A tryptophan on one of the target's helices offers a binder a broad aromatic face, with valines, a serine and glutamates nearby. The target is the DNA mimic protein DMP19 C-terminal domain-containing protein from Roseovarius, possibly just one domain of it.

Target sequence: MNLPDDPWNRFVLRAVEEAPQIEAEKPLYALFWYQSEVNNGGHLQYFLNVTEPGEWHIAVDAARSIGQDEVAANLAQAVALWESVEHRAPNTTEEFVDEALEDEFGHFDRKFYELEGPFRQAFENAIE

Starting minibinder, 92 residues: MNLFGKSPREYAKMSKEELFEELDKFLSELLEIVHPELKEPAEELIEEQNALVEEYKEKGNEEITKAIVFRTLMAIGEIASSILKNEIAKRR

Folding the sequences together gives this model.
């Protein structure tokens, strides 16, 4: 059980803008949102919900910066797929579910889930 | 657009009080849609997460409570999304 006042919880407050953000941490905020979206709804959800084009390139670099090269490579390949084709935002939850079941990004999702344990540890250690 | 609940960024904009309300709503909605075989595991998840949140409210300082509630809501959302994907895949 994590105790309430630890470095990770303080980082989360900065990432969600409940505390002033640190400029040097900006790449890590992009990485935080990446892992949050993928764990919630996969890479399709991540690409549909990111607020600024190019944030995913920052997340790739951030994963490398914490020594998580396999996560970075997996995301970079998913980005290449996303950027190589035109995508329409689904208008309803049913359309989103149908696109998710087409499994276009499923390979990248499964790879991330395999890598997630060590990734979370490396990320938390980097914040320490 | 997300599989279940609200996006992580939408939750991040909520106050801790709003996040507590959203957690109760989300858990109620989850129980309405889970397959009957998964209802008991989902109820156990809900009980464990509520107990953890109450422990943090009791023992944590108030300024980090939002981070804790937010992380709890994200963890439950990860599990709920996994359950939902599994159910949809079975019907295909």
């Amino acid at each position: 059980m994590n105790l309430p006042d630890d470095p990770w919880n303080r980082f989360v407050l900065r990432a969600v803008e409940e505390a002033p953000q640190i400029e040097a941490e900006k790449p890590l905020y992009a990485l935080f949102w990446y892992q949050s979206e993928v764990n919630n709804g996969g890479h399709l959800q991540y690409f549909l919900n990111v607020t600024e084009p190019g944030e995913w390139h920052i997340a790739v670099d951030a994963a490398r910066s914490i020594g998580q090269d396999e996560v970075a490579a997996n995301l970079a390949q998913a980005v290449a797929l996303w950027e190589s084709v035109e995508h329409r935002a689904p208008n309803t939850t049913e359309e989103f579910v149908d696109e998710a079941l087409e499994d276009e990004f499923g390979h990248f999702d499964r790879k991330f889930y395999e890598l997630e344990g060590p990734f979370r540890q490396a990320f938390e250690n980097a914040i320490e | 657009m997300n599989l279940f609940g609200k996006s992580p960024r939408e939750y991040a904009k909520m106050s801790k009080e709003e996040l507590f309300e959203e957690l109760d709503k989300f858990l109620s909605e989850l129980l309405e849609i889970v397959h009957p075989e998964l209802k008991e595991p989902a109820e156990e998840l809900i009980e464990e997460q509520n107990a953890l949140v109450e422990e943090y409210k009791e023992k944590g300082n108030e300024e980090i409570t939002k981070a804790i509630v937010f992380r709890t809501l994200m963890a439950i959302g990860e599990i709920a999304s996994s359950i939902l994907k599994n159910e949809i895949a079975k019907r295909r």

That tryptophan is the target's Trp33, met by binder helices 1 and 4. Helix 4 continues past the target's Asn39 and Asn40 toward Val97 and Leu101. Every structure and binding outcome here is a computed prediction, with no measured affinity behind it. Each trial applies one or more swaps to the parent, the best design up to that point.

## Trial 1: R9Q

R9Q is predicted to destabilize the complex severely. In the parent, Arg9 on helix 1 lies against the target's Trp33 and forms a salt bridge with Glu55. Glutamine is shorter and neutral, so the lost charge pair is a plausible cause, though the variant cannot be placed reliably enough to check. The swap is dropped.

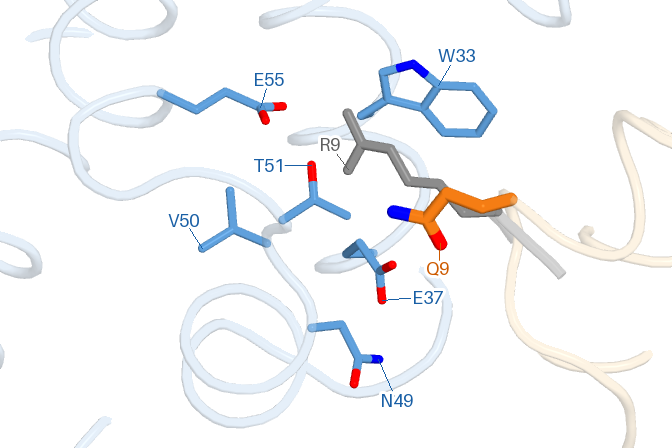
R9Q overlaid on the parent's pose near target Trp33 and Glu55, with the old side chain gray, the new one orange and target residues blue. Dashes in these pictures mark polar contacts in a single prediction; the description keeps to bonds found in a majority of the models.

## Trial 2: F70S

With F70S, the modelled interaction gets much weaker. Phe70 on helix 4 rests among the target's Val12, Val16, Phe32 and Trp33. A small, polar serine would leave this hydrophobic patch largely uncovered, which probably explains why no dependable binding arrangement emerges. Phe70 stays.

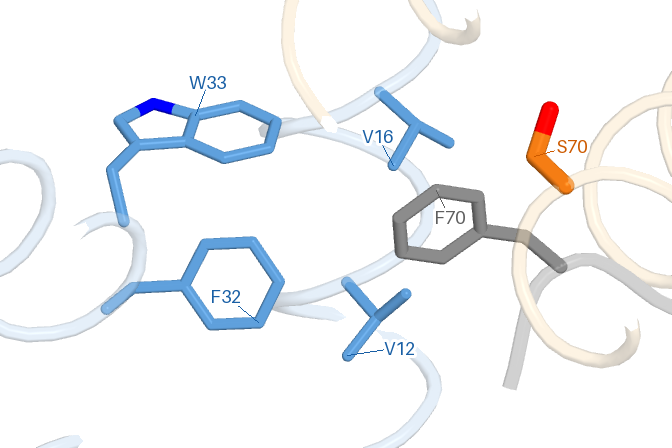
F70S beside target Val12, Val16, Phe32 and Trp33.

## Trial 3: L52A/I68V/E78R

L52A/I68V/E78R ranks worse and is set aside. On helix 4, Arg78 trades glutamate's salt bridge with the target's Arg120 for one with Glu116, hydrogen bonds to Asn39 and touches Tyr113. However, the shorter Val68 loses isoleucine's contacts with target Pro4 and Asn9, and binder Ala12 leaves Trp33. Position 52 on helix 3 has no lasting contact either way. Lost packing may outweigh the new polar contacts, but the swaps cannot be judged separately.

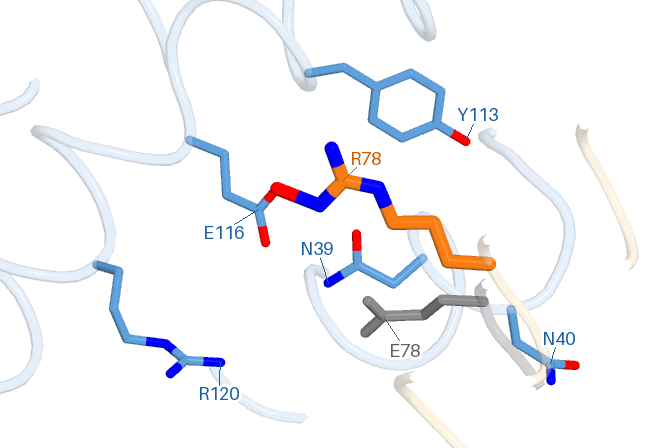
E78R among target Asn39, Tyr113, Glu116 and Arg120.

## Trial 4: R92D

The R92D variant is predicted to bind far more weakly. Arg92, the binder's last residue, leans on the target's Leu101, hydrogen bonds to its backbone and pairs with Glu102. Aspartate lacks that reach and would bring negative charge toward an acidic neighbor, a likely reason that the variant's position becomes uncertain. The parent stands.

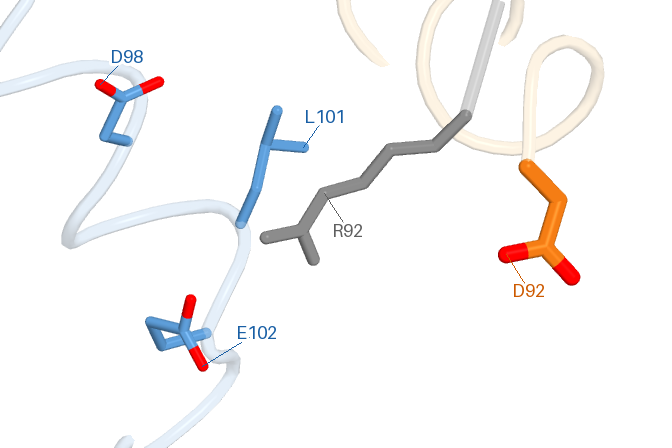
R92D overlaid on the parent's pose near target Asp98, Leu101 and Glu102.

## Trial 5: K66D/I88P/A89R

K66D/I88P/A89R is predicted to destabilize the complex. Of these helix 4 positions, only Ile88 consistently touches the target in the parent, at Val97 and Leu101. Proline could both remove that packing and distort the helix. It is a natural suspect, but the model yields no trustworthy placement and the other swaps may contribute. None is kept.

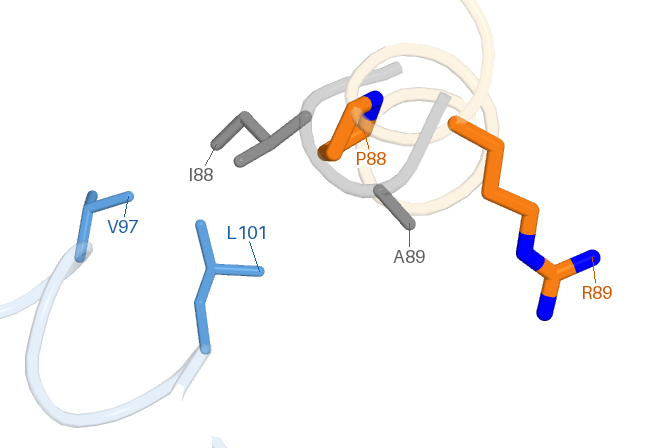
I88P and A89R overlaid on the parent's pose near target Val97 and Leu101.

## Trial 6: P8L

P8L makes the modelled interaction stronger. Leu8 on helix 1 keeps proline's contacts with the target's Trp33, Ser36 and Glu37, reaches Asn40, and adds a backbone hydrogen bond to Glu37. Unlike proline, leucine has a backbone NH to donate, which may be part of the benefit. The binder also shifts, bringing its Asn2 and Ser7 against target Asn49 and its Phe4 against Asn40. This variant becomes the parent.

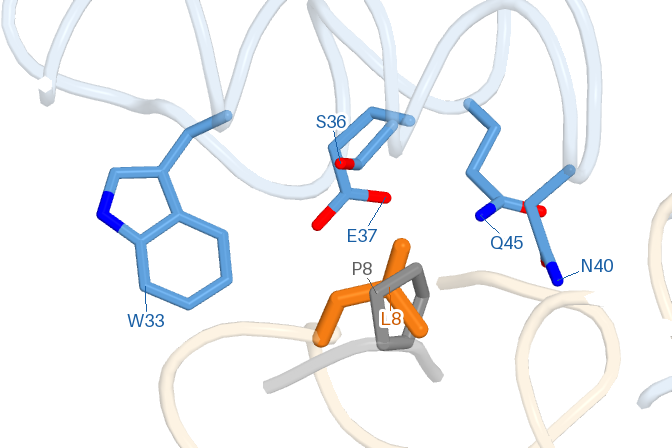
P8L beside target Trp33, Ser36, Glu37 and Asn40.

## Trial 7: V34F/A89E

V34F/A89E is predicted to bind more tightly, and both swaps carry forward. Neither old side chain has a persistent partner. Now Phe34 reaches from helix 2 to the target's Val97, while Glu89 on helix 4 forms a salt bridge with Arg110. The binder's first residues also gain hydrogen bonds to target Pro90 and Thr93. A larger nonpolar group and a complementary charge both make sense, but their shares of the gain are unknown.

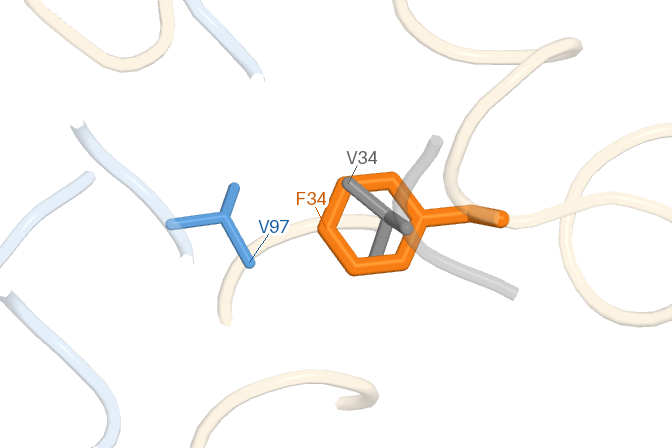
V34F next to target Val97.

## Trial 8: R9G/I64L

Under R9G/I64L, the modelled interaction gets weaker. Gly9 gives up the salt bridge with target Glu55 and only grazes Trp33. On helix 4, Ile64 had contacted the target's Leu3 and Leu13, whereas Leu64 merely brushes Glu17. Either loss could matter, and glycine may also loosen helix 1. Both swaps are discarded.

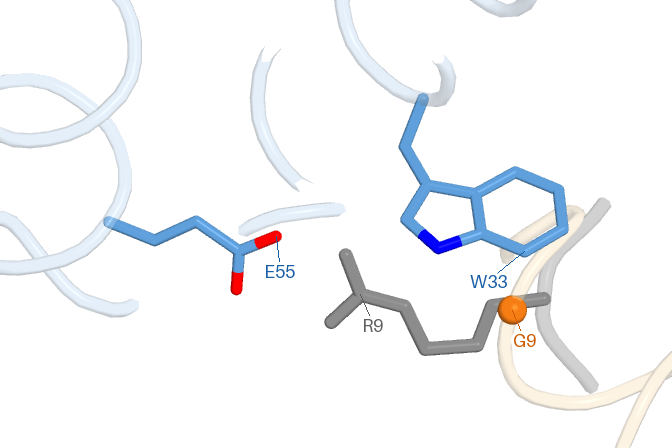
R9G near target Trp33 and Glu55.

## Trial 9: R9Q/L52Y/K66R

The combination R9Q/L52Y/K66R ranks worse, leaving the parent in place. Gln9 stays against the target's Trp33 but has no salt bridge with Glu55. Tyr52 touches target Met1, as leucine does in this parent. Arg66 preserves lysine's hydrogen bond to the backbone of target Val16 but loses the packing there, and binder Asn2 lets go of Gln45 and Thr93. Several losses may add up, with no single swap clearly responsible.

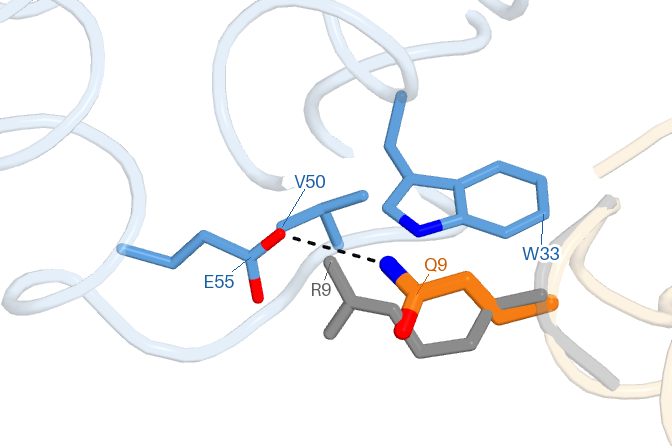
R9Q with target Trp33, Val50 and Glu55.

## Trial 10: L84H

L84H is predicted to destabilize the complex greatly. Leu84 on helix 4 contacts the target's Leu101, and histidine touches Val97 and Ala100 as well. Touching more does not mean fitting better: a polar ring probably suits this nonpolar surface poorly. It may also crowd the binder's Ile33, which loses target Glu94 and Val97. Leucine is retained.

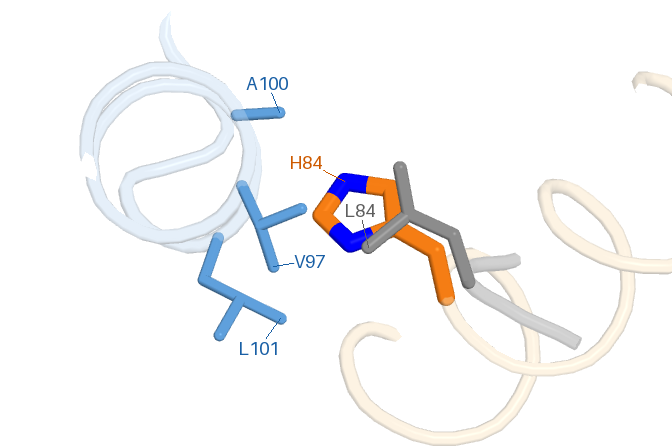
L84H against target Val97, Ala100 and Leu101.

## Trial 11: S7V/K66M

The modelled interaction gets far weaker with S7V/K66M, so neither is adopted. Val7, in the binder's opening loop, loses serine's contact with target Asn49. Met66 has no amino group to hydrogen bond with the backbone of target Val16, and only skims Glu17. Both positions seem to suit polar side chains, although the pair cannot show which loss costs more.

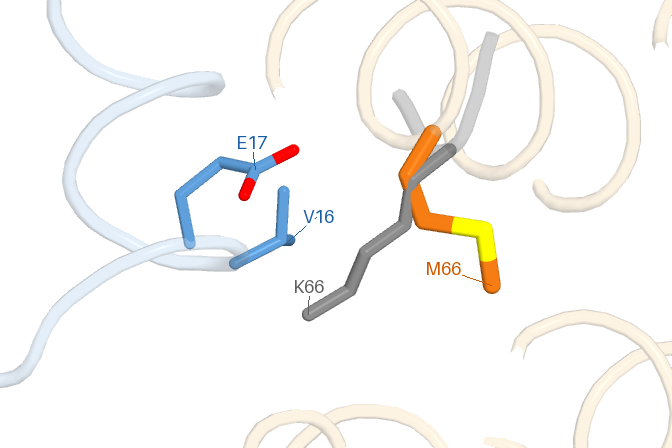
K66M near target Val16 and Glu17.

## Trial 12: T72M

T72M is predicted to bind more weakly and is not kept. Thr72 on helix 4 has only a glancing contact with the target's Met1, and methionine finds no regular partner. Farther off, the binder's Met1 and Asn2 rearrange, losing hydrogen bonds to target Pro90 and Thr93. The effect may be indirect, since the local contacts do not explain it.

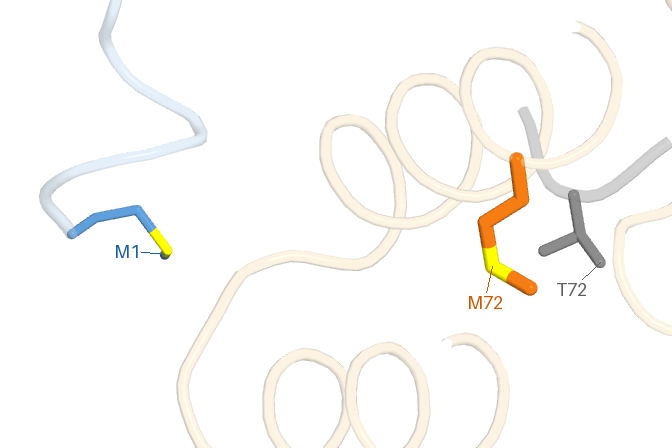
T72M near target Met1.

## Trial 13: L3M

L3M is predicted to stabilize the complex and joins the parent. In the binder's opening loop, Met3 keeps leucine's contact with target Phe96 and its backbone hydrogen bond to Gln45, and adds a backbone hydrogen bond to Thr93. Because the new bond uses the main chain, the flexible, unbranched methionine may help by letting the loop settle.

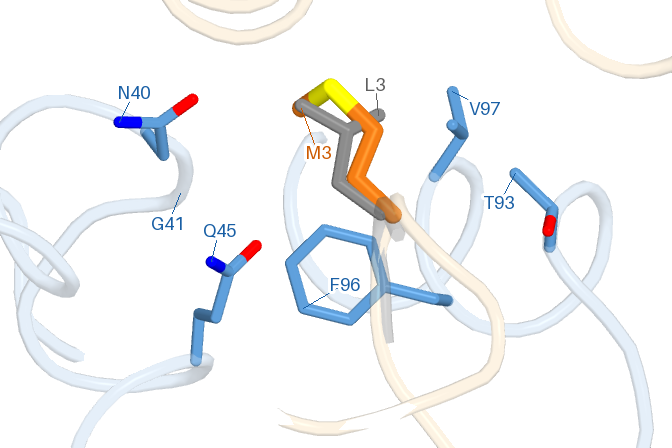
L3M among target Gln45, Thr93 and Phe96.

## Trial 14: R9Q/R71L/K85F

With R9Q/R71L/K85F, the binder is predicted to bind more tightly, and all three swaps pass into the parent. On helix 4, Arg71 had only brushed the target's Leu3, Pro4 and Asn9, whereas Leu71 settles against its Met1 and Val12. Phe85 keeps lysine's contact with Tyr113 and also lies against Arg110, where an aromatic ring could favor the positive charge. Gln9 again holds Trp33 without pairing with Glu55. Since R9Q alone fares badly in the starting design, the helix 4 swaps may be compensating for it, though nothing here isolates them.

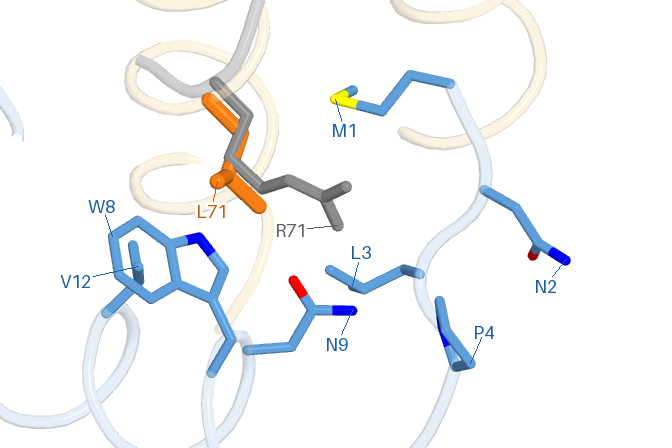
R71L near target Met1, Leu3, Pro4, Asn9 and Val12.

## Trial 15: E89R

E89R ranks far worse. Glu89 forms a salt bridge with the target's Arg110, while Arg89 makes no lasting contact, and binder Arg92 also leaves Arg110. Replacing attraction with likely repulsion is the simplest reading, and it supports a real role for the glutamate in the modelled interface. Glu89 remains.

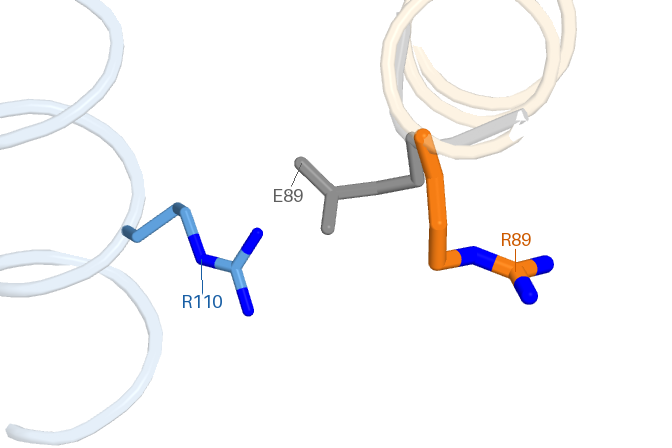
E89R near target Arg110.

## Trial 16: Q9E

Q9E sharply weakens the modelled interaction and is rejected. The parent's Gln9 rests on the target's Trp33, but the variant cannot be positioned with confidence. Glutamate has nearly the same shape as glutamine, so its negative charge near target Glu55 is the probable cause. Neutrality at this position seems tolerable in some backgrounds, while an acid appears costly even in this one.

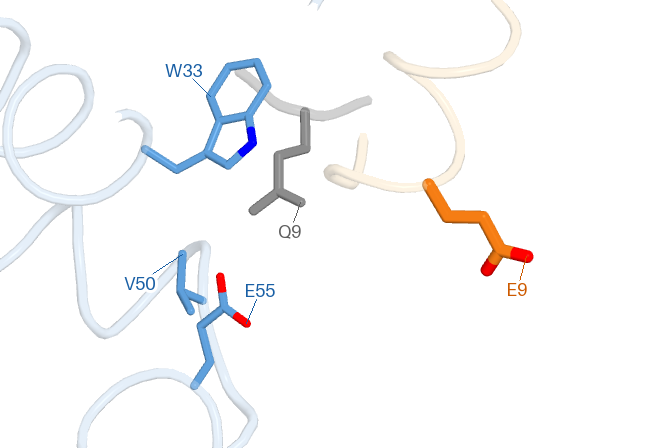
Q9E overlaid on the parent's pose near target Trp33, Val50 and Glu55.

## What the target wants

The best design overall comes from trial 14 and carries L3M/P8L/R9Q/V34F/R71L/K85F/A89E. It ranks far better than the start, and its interface is predicted with confidence.

Final sequence: MNMFGKSLQEYAKMSKEELFEELDKFLSELLEIFHPELKEPAEELIEEQNALVEEYKEKGNEEITKAIVFLTLMAIGEIASSILFNEIEKRR

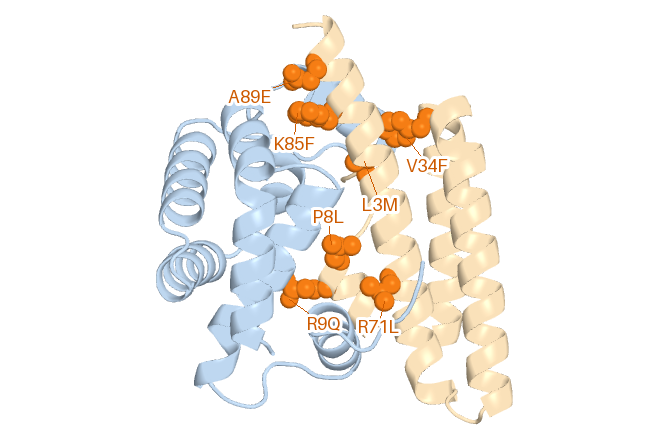
The final complex, with the target pale blue, the binder pale orange and side chains that differ from the start as orange spheres.

The predictions favor nonpolar cover around the target's Trp33, Val16 and Val12, with leucine at binder position 8 and phenylalanine at 70. Position 9 should lie against Trp33, as an arginine that pairs with Glu55 or, given enough support elsewhere, a glutamine. In the opening loop, they favor methionine at 3 against target Phe96.

Along the target's Val97 and Leu101, the preferred binder side chains are hydrophobic, notably Leu84 and probably Ile88. Target Arg110 favors an acidic partner at 89. The binder's Phe34, Leu71 and Phe85 suit their surroundings, and its polar Ser7 and Lys66 look worth keeping, but the evidence for each comes only from combined swaps.

The models argue against an acid at binder position 9, a small polar residue at 70, methionine at 72, histidine at 84, arginine at 89 and probably proline at 88. Aspartate at 92 is also disfavored in the starting design, although Arg92 ends up beside target Arg110 rather than Glu102, so that preference may depend on how the binder sits.